# Substitutions in an antibody Fv directed at a RelE/StbE family toxin

The starting design is an antibody Fv, a pair of heavy and light variable domains, and modelling finds no dependable way to seat it on its target. That target is an addiction module toxin of the RelE/StbE family from Candidatus Nomurabacteria, possibly one domain of the full protein. Every structure and binding effect described here comes from computation, and none has been measured.

Target sequence: MLSIIESKKYKKSLKLYMQNKNFDVSKLEKIIELIQKRIPLDAKYHDHKLKGQLEGIRECHIYPNILLLYKILDKELILLLVDIGSHPKFF

Starting Fv: VH: QVQLKQSGAELVRPGASVKLSCKASGYTFTDHYLNWLKKRPGQGLEWIARILPGGPFIYYNENFKDKATLTAEKSSSNVYMQLSSLTSEDSAVYFCARLGDDDSPDDFEAIDVWGTGTTVTVSS VL: DIVMTQSQKFMSTSGGDRVSITCKTSQNVNDDLAWFQQKPGQSPKLLIYSAENRHTGVSDRFTGSGSGTEFIFTISYAQSEDLADYFCHQDLILPYTFGAGTKLELK

Predicted structure:
Amino acid sequence: MLSIIESKKYKKSLKLYMQNKNFDVSKLEKIIELIQKRIPLDAKYHDHKLKGQLEGIRECHIYPNILLLYKILDKELILLLVDIGSHPKFF
Amino acid sequence: QVQLKQSGAELVRPGASVKLSCKASGYTFTDHYLNWLKKRPGQGLEWIARILPGGPFIYYNENFKDKATLTAEKSSSNVYMQLSSLTSEDSAVYFCARLGDDDSPDDFEAIDVWGTGTTVTVSS
Amino acid sequence: DIVMTQSQKFMSTSGGDRVSITCKTSQNVNDDLAWFQQKPGQSPKLLIYSAENRHTGVSDRFTGSGSGTEFIFTISYAQSEDLADYFCHQDLILPYTFGAGTKLELK
């Protein structure tokens, strides 16, 4: 089971989304639990690696329009939670 | 002026449950993570869990996920921790503590305010 | 879990001397390390955050240094009010962990 590191950007973004009444944080918690346990995400989450400047980072969809960016450091057994945001924030 | 007021000492029987409270004042309750910690005599502090009030819990220490349950009540600015199936190993002082942070360029983030602690004694 | 090791359980001072306490971590915690002071019957008090930054109102006699896996907390001129337990804390990697503490005592 991976140990978790939260970036400061992730924690700030989470605070903003938790103030949004339409954001169910339990969906995010379930996704993180699956990733932390190395359980493959269902196809509906559209989990994939990013390229270019975000190389090494993965994204998946908490909602169709809200992404979790994360990275797995395999040697260290760490799940790095990079950020939460909409597609335009990152691209 | 930030304060965390904790409920009074508890004397409980093995197998019972207890619910501890931590009332926040002097800041916007939903803007800061709040931690619970356990201190037994002769041992270092153990981190139990962290909550951002106003939503479901995000992170429990794996060692406490079947022992502790955190809830929050925004209207009263209270965070609660219920400890279940109590044993002598649960006898300790329990602290709530705020994670302070700001948006300044120096990016301050640290546990900056602690409650006074609640002593739980599980009688054998 | 990240193990936080304070090699000295006790340290003694005659007053006016320099005292240094080391905290070693089992993994790299960058600079996400804090130092706390706890006097008997009191709650912990934050002294140093982010390895080397003094918290507001903390005496400049207290300094922190280090990064990665080795950190040092220093009292430049120990005074009687500094007799307390001092412990390190990492808040980078969940679960957060604490050192067992170093008690500063009068010789």
């Amino acid at each position: 089971m991976l140990s978790i590191i939260e970036s400061k950007k992730y924690k700030k973004s989470l605070k903003l989304y938790m103030q949004n009444k339409n954001f169910d944080v339990s969906k995010l918690e379930k996704i993180i639990e699956l990733i932390q346990k190395r359980i493959p995400l269902d196809a509906k989450y559209h989990d994939h690696k990013l390229k270019g400047q975000l190389e090494g980072i993965r994204e998946c969809h908490i909602y169709p329009n809200i992404l979790l960016l994360y990275k797995i450091l395999d040697k260290e057994l760490i799940l790095l939670l990079v950020d939460i945001g909409s597609h335009p924030k990152f691209f | 002026q930030v304060q965390l007021k904790q409920s009074g000492a508890e004397l409980v029987r093995p197998g019972a449950s207890v619910k501890l409270s931590c009332k926040a004042s002097g800041y916007t309750f939903t803007d800061h993570y709040l931690n619970w910690l356990k201190k037994r005599p002769g041992q270092g502090l153990e981190w139990i869990a962290r909550i951002l009030p106003g939503g479901p819990f995000i992170y429990y220490n794996e060692n406490f996920k079947d022992k502790a349950t955190l809830t929050a009540e925004k209207s009263s600015s209270n965070v609660y921790m219920q400890l279940s199936s109590l044993t002598s190993e649960d006898s300790a002082v329990y602290f709530c503590a705020r994670l302070g942070d700001d948006d300044s360029p120096d990016d301050f983030e640290a546990i900056d305010v602690w409650g006074t602690g609640t002593t739980v004694t599980v009688s054998s | 879990d990240i193990v936080m090791t304070q090699s000295q359980k006790f340290m003694s001072t005659s007053g006016g001397d320099r005292v240094s306490i080391t905290c070693k971590t089992s993994q790299n915690v960058n600079d996400d390390l804090a130092w706390f002071q706890q006097k008997p019957g009191q709650s912990p008090k934050l002294l140093i955050y982010s390895a080397e930054n003094r918290h507001t109102g903390v005496s400049d006699r207290f300094t922190g240094s280090g990064s990665g896996t080795e950190f040092i907390f220093t009292i430049s001129y120990a005074q009687s009010e500094d007799l307390a337990d001092y412990f390190c804390h990492q808040d980078l990697i969940l679960p957060y962990t604490f050192g067992a503490g170093t008690k500063l005592e009068l010789k």

Binder residues carry the prefix H: for the heavy chain or L: for the light chain, and residues without a prefix belong to the target. Numbering runs sequentially along each chain and follows no antibody scheme. Each variant is built on, and compared with, the current lead, meaning the best design so far.

## H:Asp107Lys

With H:Asp107Lys in CDR-H3, predicted binding is much stronger than for the starting design. The Fv now has a defined pose, but the new lysine only grazes Lys8, so direct contacts do not explain the gain. One possibility is that reversing a charge in this very acidic loop eases internal repulsion and changes its shape. The variant becomes the current lead.

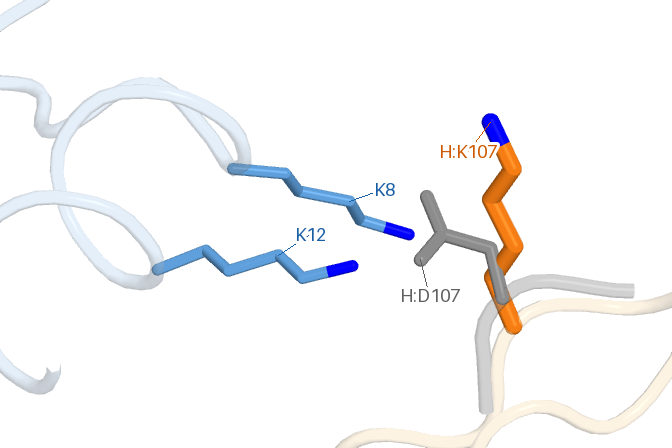
H:Asp107Lys near target Lys8 and Lys12, with the old side chain in gray, the new one in orange and target residues in blue. Throughout, dashed lines are the polar contacts of just the one model drawn; the text counts only contacts that most of the models share.

## H:Tyr59Phe

The CDR-H2 substitution H:Tyr59Phe is predicted to be highly beneficial. Tyrosine rests against Ile4 and forms a hydrogen bond with Gln36. Phenylalanine gives up that bond and settles against Ile32, while elsewhere H:Glu109 comes to lie along Lys11. Removing the hydroxyl probably lets the ring sit better among nonpolar side chains. The substitution is carried forward.

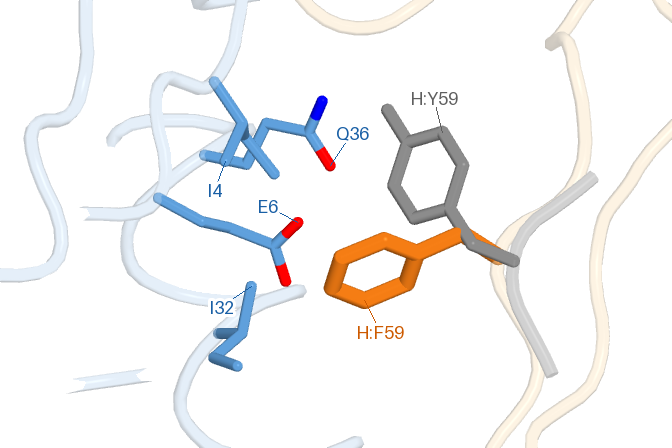
H:Tyr59Phe with target Ile4, Glu6, Ile32 and Gln36.

## L:Leu92Ile

The modelled interaction gets weaker with L:Leu92Ile in CDR-L3. Leucine fits against Ile5 on a target strand, whereas isoleucine merely brushes Ile4 and Ile5. The packing between H:Glu109 and Lys11 also disappears. The isomers are equally large, but isoleucine branches closer to the backbone, which may keep it from filling the same space. Leucine stays.

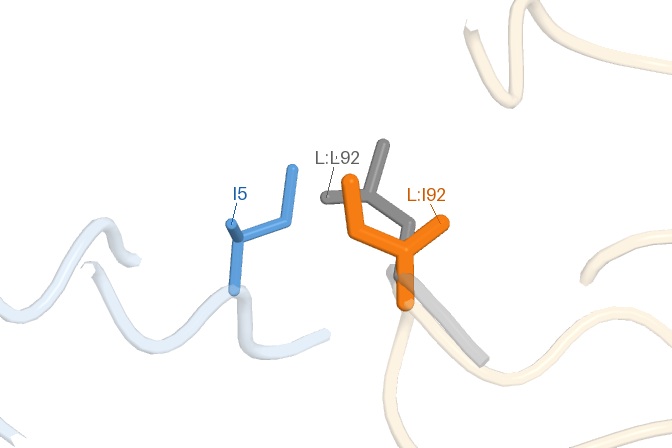
L:Leu92Ile beside target Ile5.

## H:Phe59Tyr + H:Glu109Asp

Combining H:Phe59Tyr in CDR-H2 with H:Glu109Asp in CDR-H3 makes predicted binding much weaker. In the current lead, H:Phe59 contacts Ile32, and H:Glu109 both lies against Lys11 and forms a salt bridge with it. The variant cannot be placed reliably on the target. It undoes an earlier gain and shortens an acidic side chain at once, so this result cannot apportion the loss. Neither change is kept.

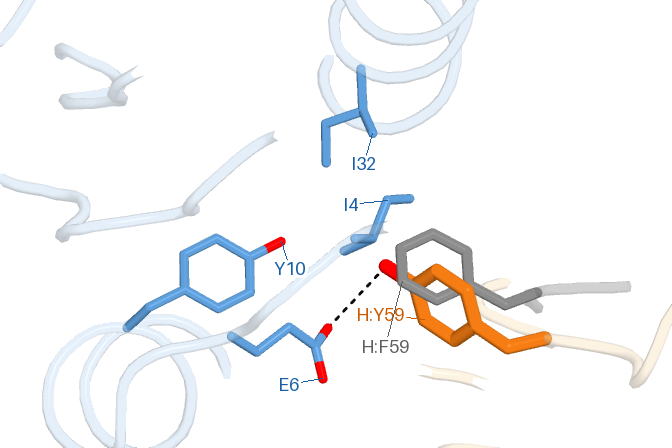
H:Phe59Tyr with target Ile4, Glu6, Tyr10 and Ile32.

## H:Gly55Leu

H:Gly55Leu, in CDR-H2, is predicted to be strongly deleterious. The glycine lightly touches Met18 and Val25, and with leucine there is no longer a well-defined pose. Although those neighbours are hydrophobic, there may be no room for a side chain, or the loop may need a backbone turn that glycine adopts most easily. Glycine is retained.

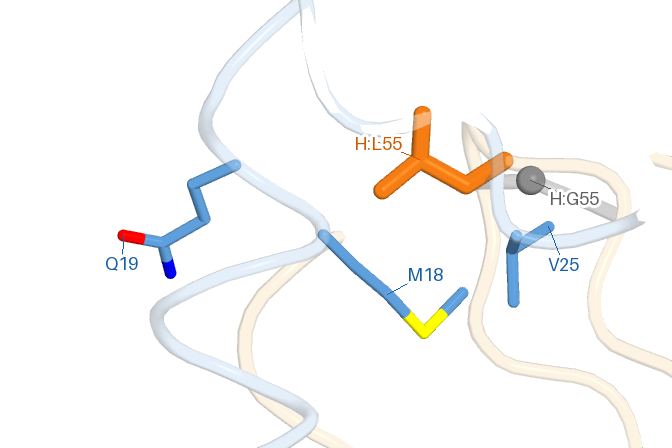
H:Gly55Leu near target Met18, Gln19 and Val25.

## L:Ile93Leu

Predicted binding is far weaker after L:Ile93Leu in CDR-L3. Isoleucine nestles against Ile5, while the leucine variant has no trustworthy placement from which to read new contacts. Isoleucine's branching may suit the strand's surface or help hold the loop in shape. The current lead is unchanged.

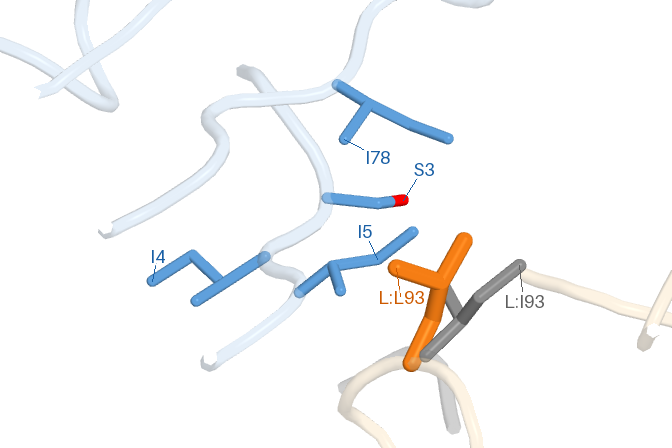
L:Ile93Leu, with the variant overlaid on the earlier design's pose, beside target Ser3, Ile4, Ile5 and Ile78.

## H:Phe57Leu

Introducing H:Phe57Leu into CDR-H2 weakens the modelled interaction. Phenylalanine spans a largely nonpolar helical patch made of Leu14, Met18, Val25, Leu28 and Glu29. Leucine still reaches Leu14, Val25 and Glu29 but loses Met18 and Leu28. The smaller side chain appears to leave part of the patch uncovered, and the ring remains in the current lead.

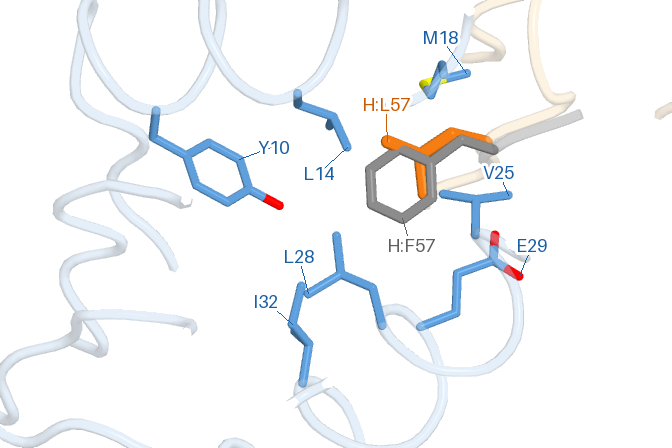
H:Phe57Leu among target Tyr10, Leu14, Met18, Val25, Leu28, Glu29 and Ile32.

## H:Ile58Lys + H:Glu109Asp

Together, H:Ile58Lys in CDR-H2 and H:Glu109Asp in CDR-H3 are predicted to be highly deleterious. Beforehand, the backbone of H:Ile58 is hydrogen-bonded to Glu29, and H:Glu109 pairs with Lys11. Afterwards the pose is too uncertain to interpret. Lysine could in principle make the same backbone bond, so any harm it does may come through loop shape, but its effect is not isolated. Both substitutions are discarded.

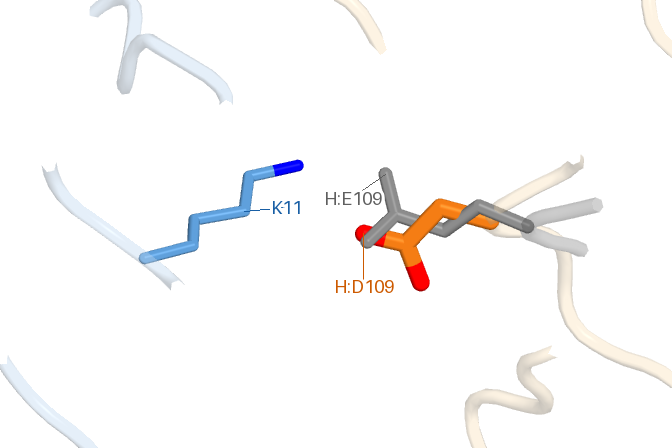
H:Glu109Asp, with the variant superimposed on the earlier design's pose, beside target Lys11.

## H:Asp31Lys + H:Ser104Asp

Predicted binding is stronger with H:Asp31Lys in CDR-H1 plus H:Ser104Asp in CDR-H3. Position 31 keeps its backbone hydrogen bond to Lys15 despite the charge reversal. At position 104, a serine with no consistent target contact gives way to an aspartate that forms a salt bridge with Lys12. That lysine also gains packing from H:Pro105 and a salt bridge from H:Asp106.

Adding acid beside a lysine-rich helix is a plausible source of the gain, although neither substitution is tested alone. The pair enters the current lead.

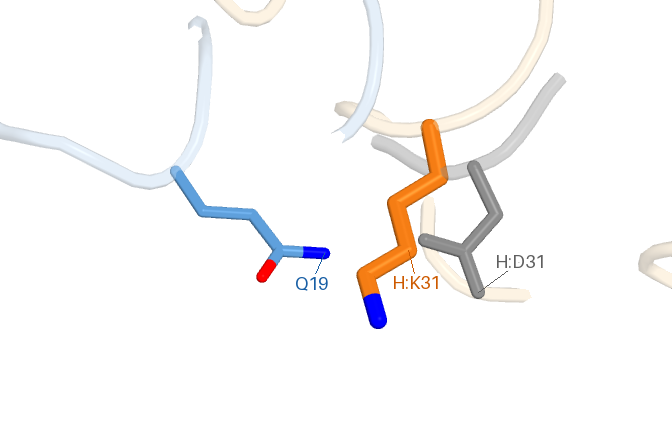
H:Asp31Lys near target Gln19.

## H:Gly55Ser

The modelled interaction gets much weaker with H:Gly55Ser. Serine presses against Met18, which glycine only skims, and the Fv shifts on the target. H:Tyr33 and H:Leu52 now meet Lys15, and H:Phe59 moves from Ile4 to Leu14. H:Phe57 loses Leu14, and the backbone bond from H:Ile58 to Glu29 breaks.

The new contacts apparently cannot make up for the displaced CDR-H2. Since both a small polar residue and a larger nonpolar one do poorly, this position seems to need glycine, which stays.

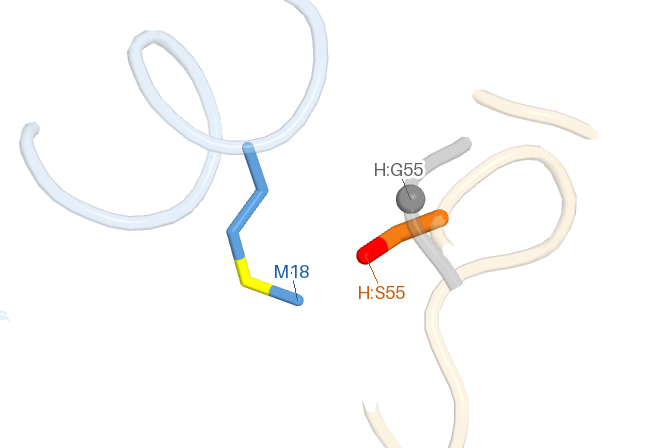
H:Gly55Ser beside target Met18, with the old binder overlaid on the new pose.

## L:Leu94Ile

L:Leu94Ile in CDR-L3 is predicted to be neutral. Either residue lies against Ile4 and makes a backbone-to-backbone hydrogen bond with it, and the variant adds a contact between H:Phe57 and Ile32 without clear benefit. Reliance on the main chain may explain why this position accepts an isomer swap when its neighbours do not. The current lead keeps leucine.

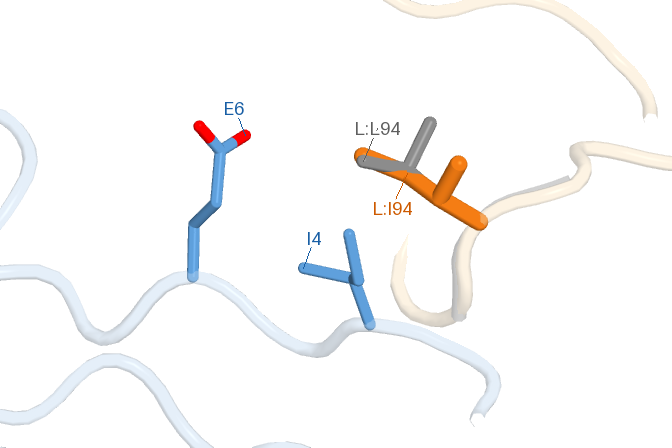
L:Leu94Ile with target Ile4 and Glu6.

## H:Glu109Asp

On its own, H:Glu109Asp makes predicted binding weaker. Aspartate preserves the salt bridge with Lys11 but not the packing against it. Nearby, H:Pro105 parts from Lys12, and H:Asp106 loses its salt bridges to Lys8 and Lys12. Reaching Lys11 with a side chain one methylene shorter may pull the rest of CDR-H3 out of position. Glutamate is kept.

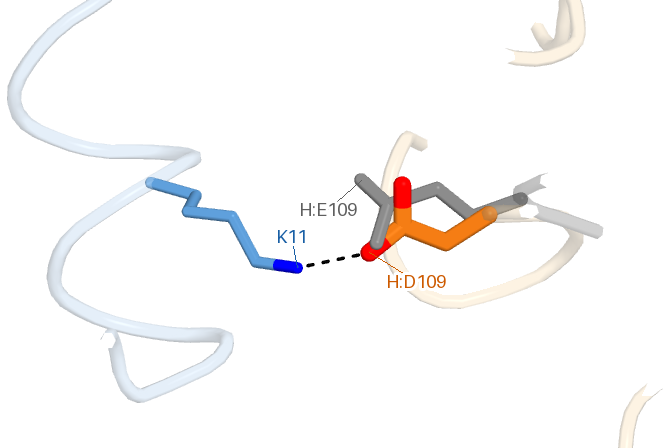
H:Glu109Asp beside target Lys11.

## H:Phe59Leu

Predicted binding drops sharply with H:Phe59Leu. In the current lead the ring contacts Ile4 and Ile32, whereas leucine makes only a glancing contact with Glu6. H:Tyr33 and H:Leu52 pick up Lys15 and H:Phe57 gains Met18, but H:Pro105 loses Lys12 and H:Asp106 loses its bridges to Lys8 and Lys12. Hydrophobicity alone seems insufficient here, and the ring's size and flat shape probably matter too. Phenylalanine remains.

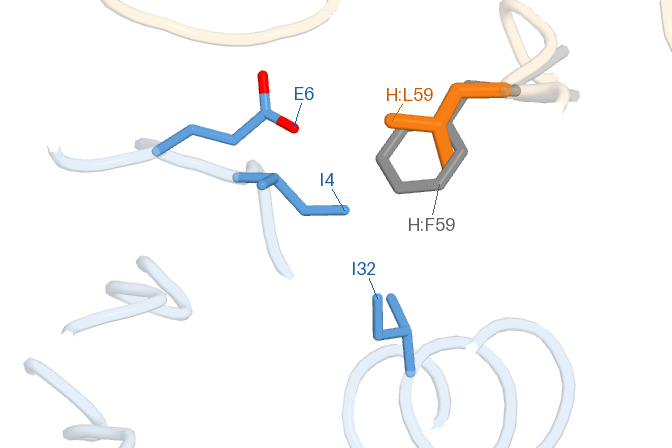
H:Phe59Leu with target Ile4, Glu6 and Ile32.

## H:Arg50Lys + H:Leu52Thr

The CDR-H2 pair H:Arg50Lys + H:Leu52Thr is predicted to be strongly deleterious. Lysine maintains arginine's salt bridge with Glu6. Threonine, shorter and more polar than leucine, scarcely reaches Met18, against which leucine sits closely. H:Asp106 also loses its pairing with Lys8 and Lys12. Poorer coverage of Met18 is a possible cause, though this variant alone cannot separate the substitutions. The pair is not adopted.

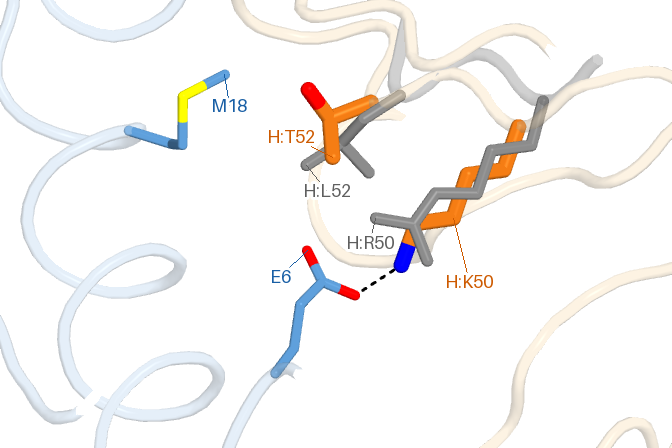
H:Leu52Thr and H:Arg50Lys with target Glu6 and Met18.

## H:Arg50Lys

Taken alone, H:Arg50Lys leaves predicted binding about the same. The salt bridge with Glu6 persists, and the one between H:Asp106 and Lys8 disappears at no evident cost. Either basic residue seems adequate, which points to H:Leu52Thr, by itself or in combination, as the source of the previous variant's loss. Arginine stays in the current lead.

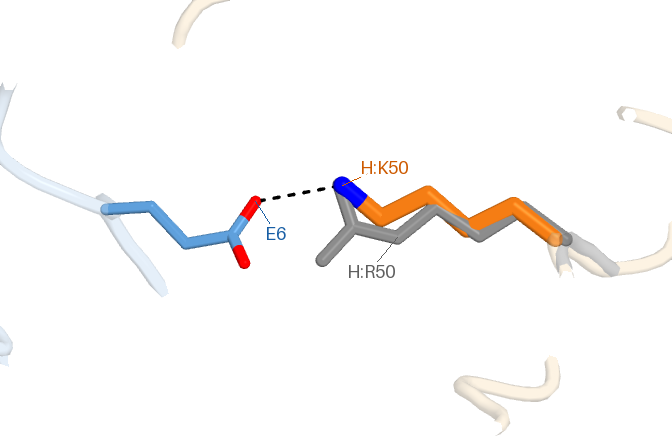
H:Arg50Lys beside target Glu6.

## H:Phe59Tyr + H:Glu109Asp with H:Lys31 and H:Asp104 present

Applied to the updated lead, H:Phe59Tyr + H:Glu109Asp again makes the modelled interaction much weaker. This time there is a pose to inspect. Tyrosine keeps Ile4 but trades Ile32 for packing and a hydrogen bond with Gln36. Aspartate still lies against Lys11 and pairs with it, and H:Phe57 gains Met18. However, the salt bridges from H:Asp101 to Lys15 and from H:Asp106 to Lys8 and Lys12 are gone.

The loss exceeds that of H:Glu109Asp alone, suggesting that the hydroxyl adds a cost despite its hydrogen bond. Neither substitution is carried forward.

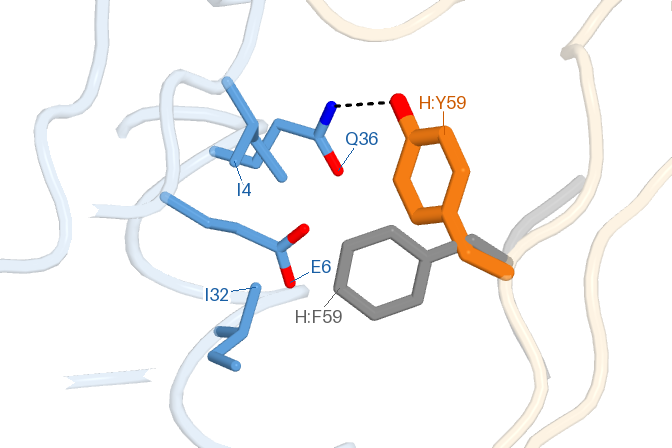
H:Phe59Tyr with target Ile4, Glu6, Ile32 and Gln36.

## The resulting design

The best design overall carries H:Asp31Lys + H:Tyr59Phe + H:Ser104Asp + H:Asp107Lys, with the light chain unchanged. Its predicted binding is much stronger than that of the starting Fv, and its interface is modelled with confidence.

Final Fv: VH: QVQLKQSGAELVRPGASVKLSCKASGYTFTKHYLNWLKKRPGQGLEWIARILPGGPFIFYNENFKDKATLTAEKSSSNVYMQLSSLTSEDSAVYFCARLGDDDDPDKFEAIDVWGTGTTVTVSS VL: DIVMTQSQKFMSTSGGDRVSITCKTSQNVNDDLAWFQQKPGQSPKLLIYSAENRHTGVSDRFTGSGSGTEFIFTISYAQSEDLADYFCHQDLILPYTFGAGTKLELK

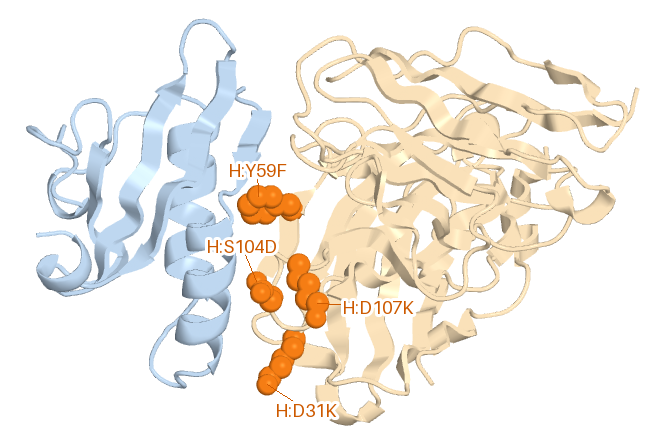
The whole final complex, with the target in pale blue, the binder in pale orange and side chains that differ from the start as orange spheres.

## What this target wants from a binder

The predictions favor a CDR-H2 that covers the target's nonpolar surface closely. H:Phe57 spreads over Leu14, Val25, Leu28 and Glu29, H:Phe59 meets Ile4 and Ile32, and H:Leu52 covers Met18. Glycine is preferred at H:55, the backbone of H:Ile58 bonds to Glu29, and either arginine or lysine at H:50 can pair with Glu6.

Along the lysine-rich helix, they favor well-placed acids in CDR-H3: H:Asp101 for Lys15, H:Asp104 and H:Asp106 for Lys12, and the longer H:Glu109 for Lys11. Acidity is not preferred everywhere, since lysine does much better than aspartate at H:107. On the target's strand, the favored arrangement is L:Leu92 and L:Ile93 against Ile5, with leucine or isoleucine at L:94 making a backbone bond to Ile4.

The predictions argue against replacing either CDR-H2 phenylalanine with leucine, restoring the hydroxyl at H:59, adding a side chain at H:55, shortening H:Glu109, swapping isomers at L:92 or L:93 and, less certainly, putting threonine at H:52. Across this interface, they favor side chains that match the target in shape and reach as well as in charge or hydrophobicity.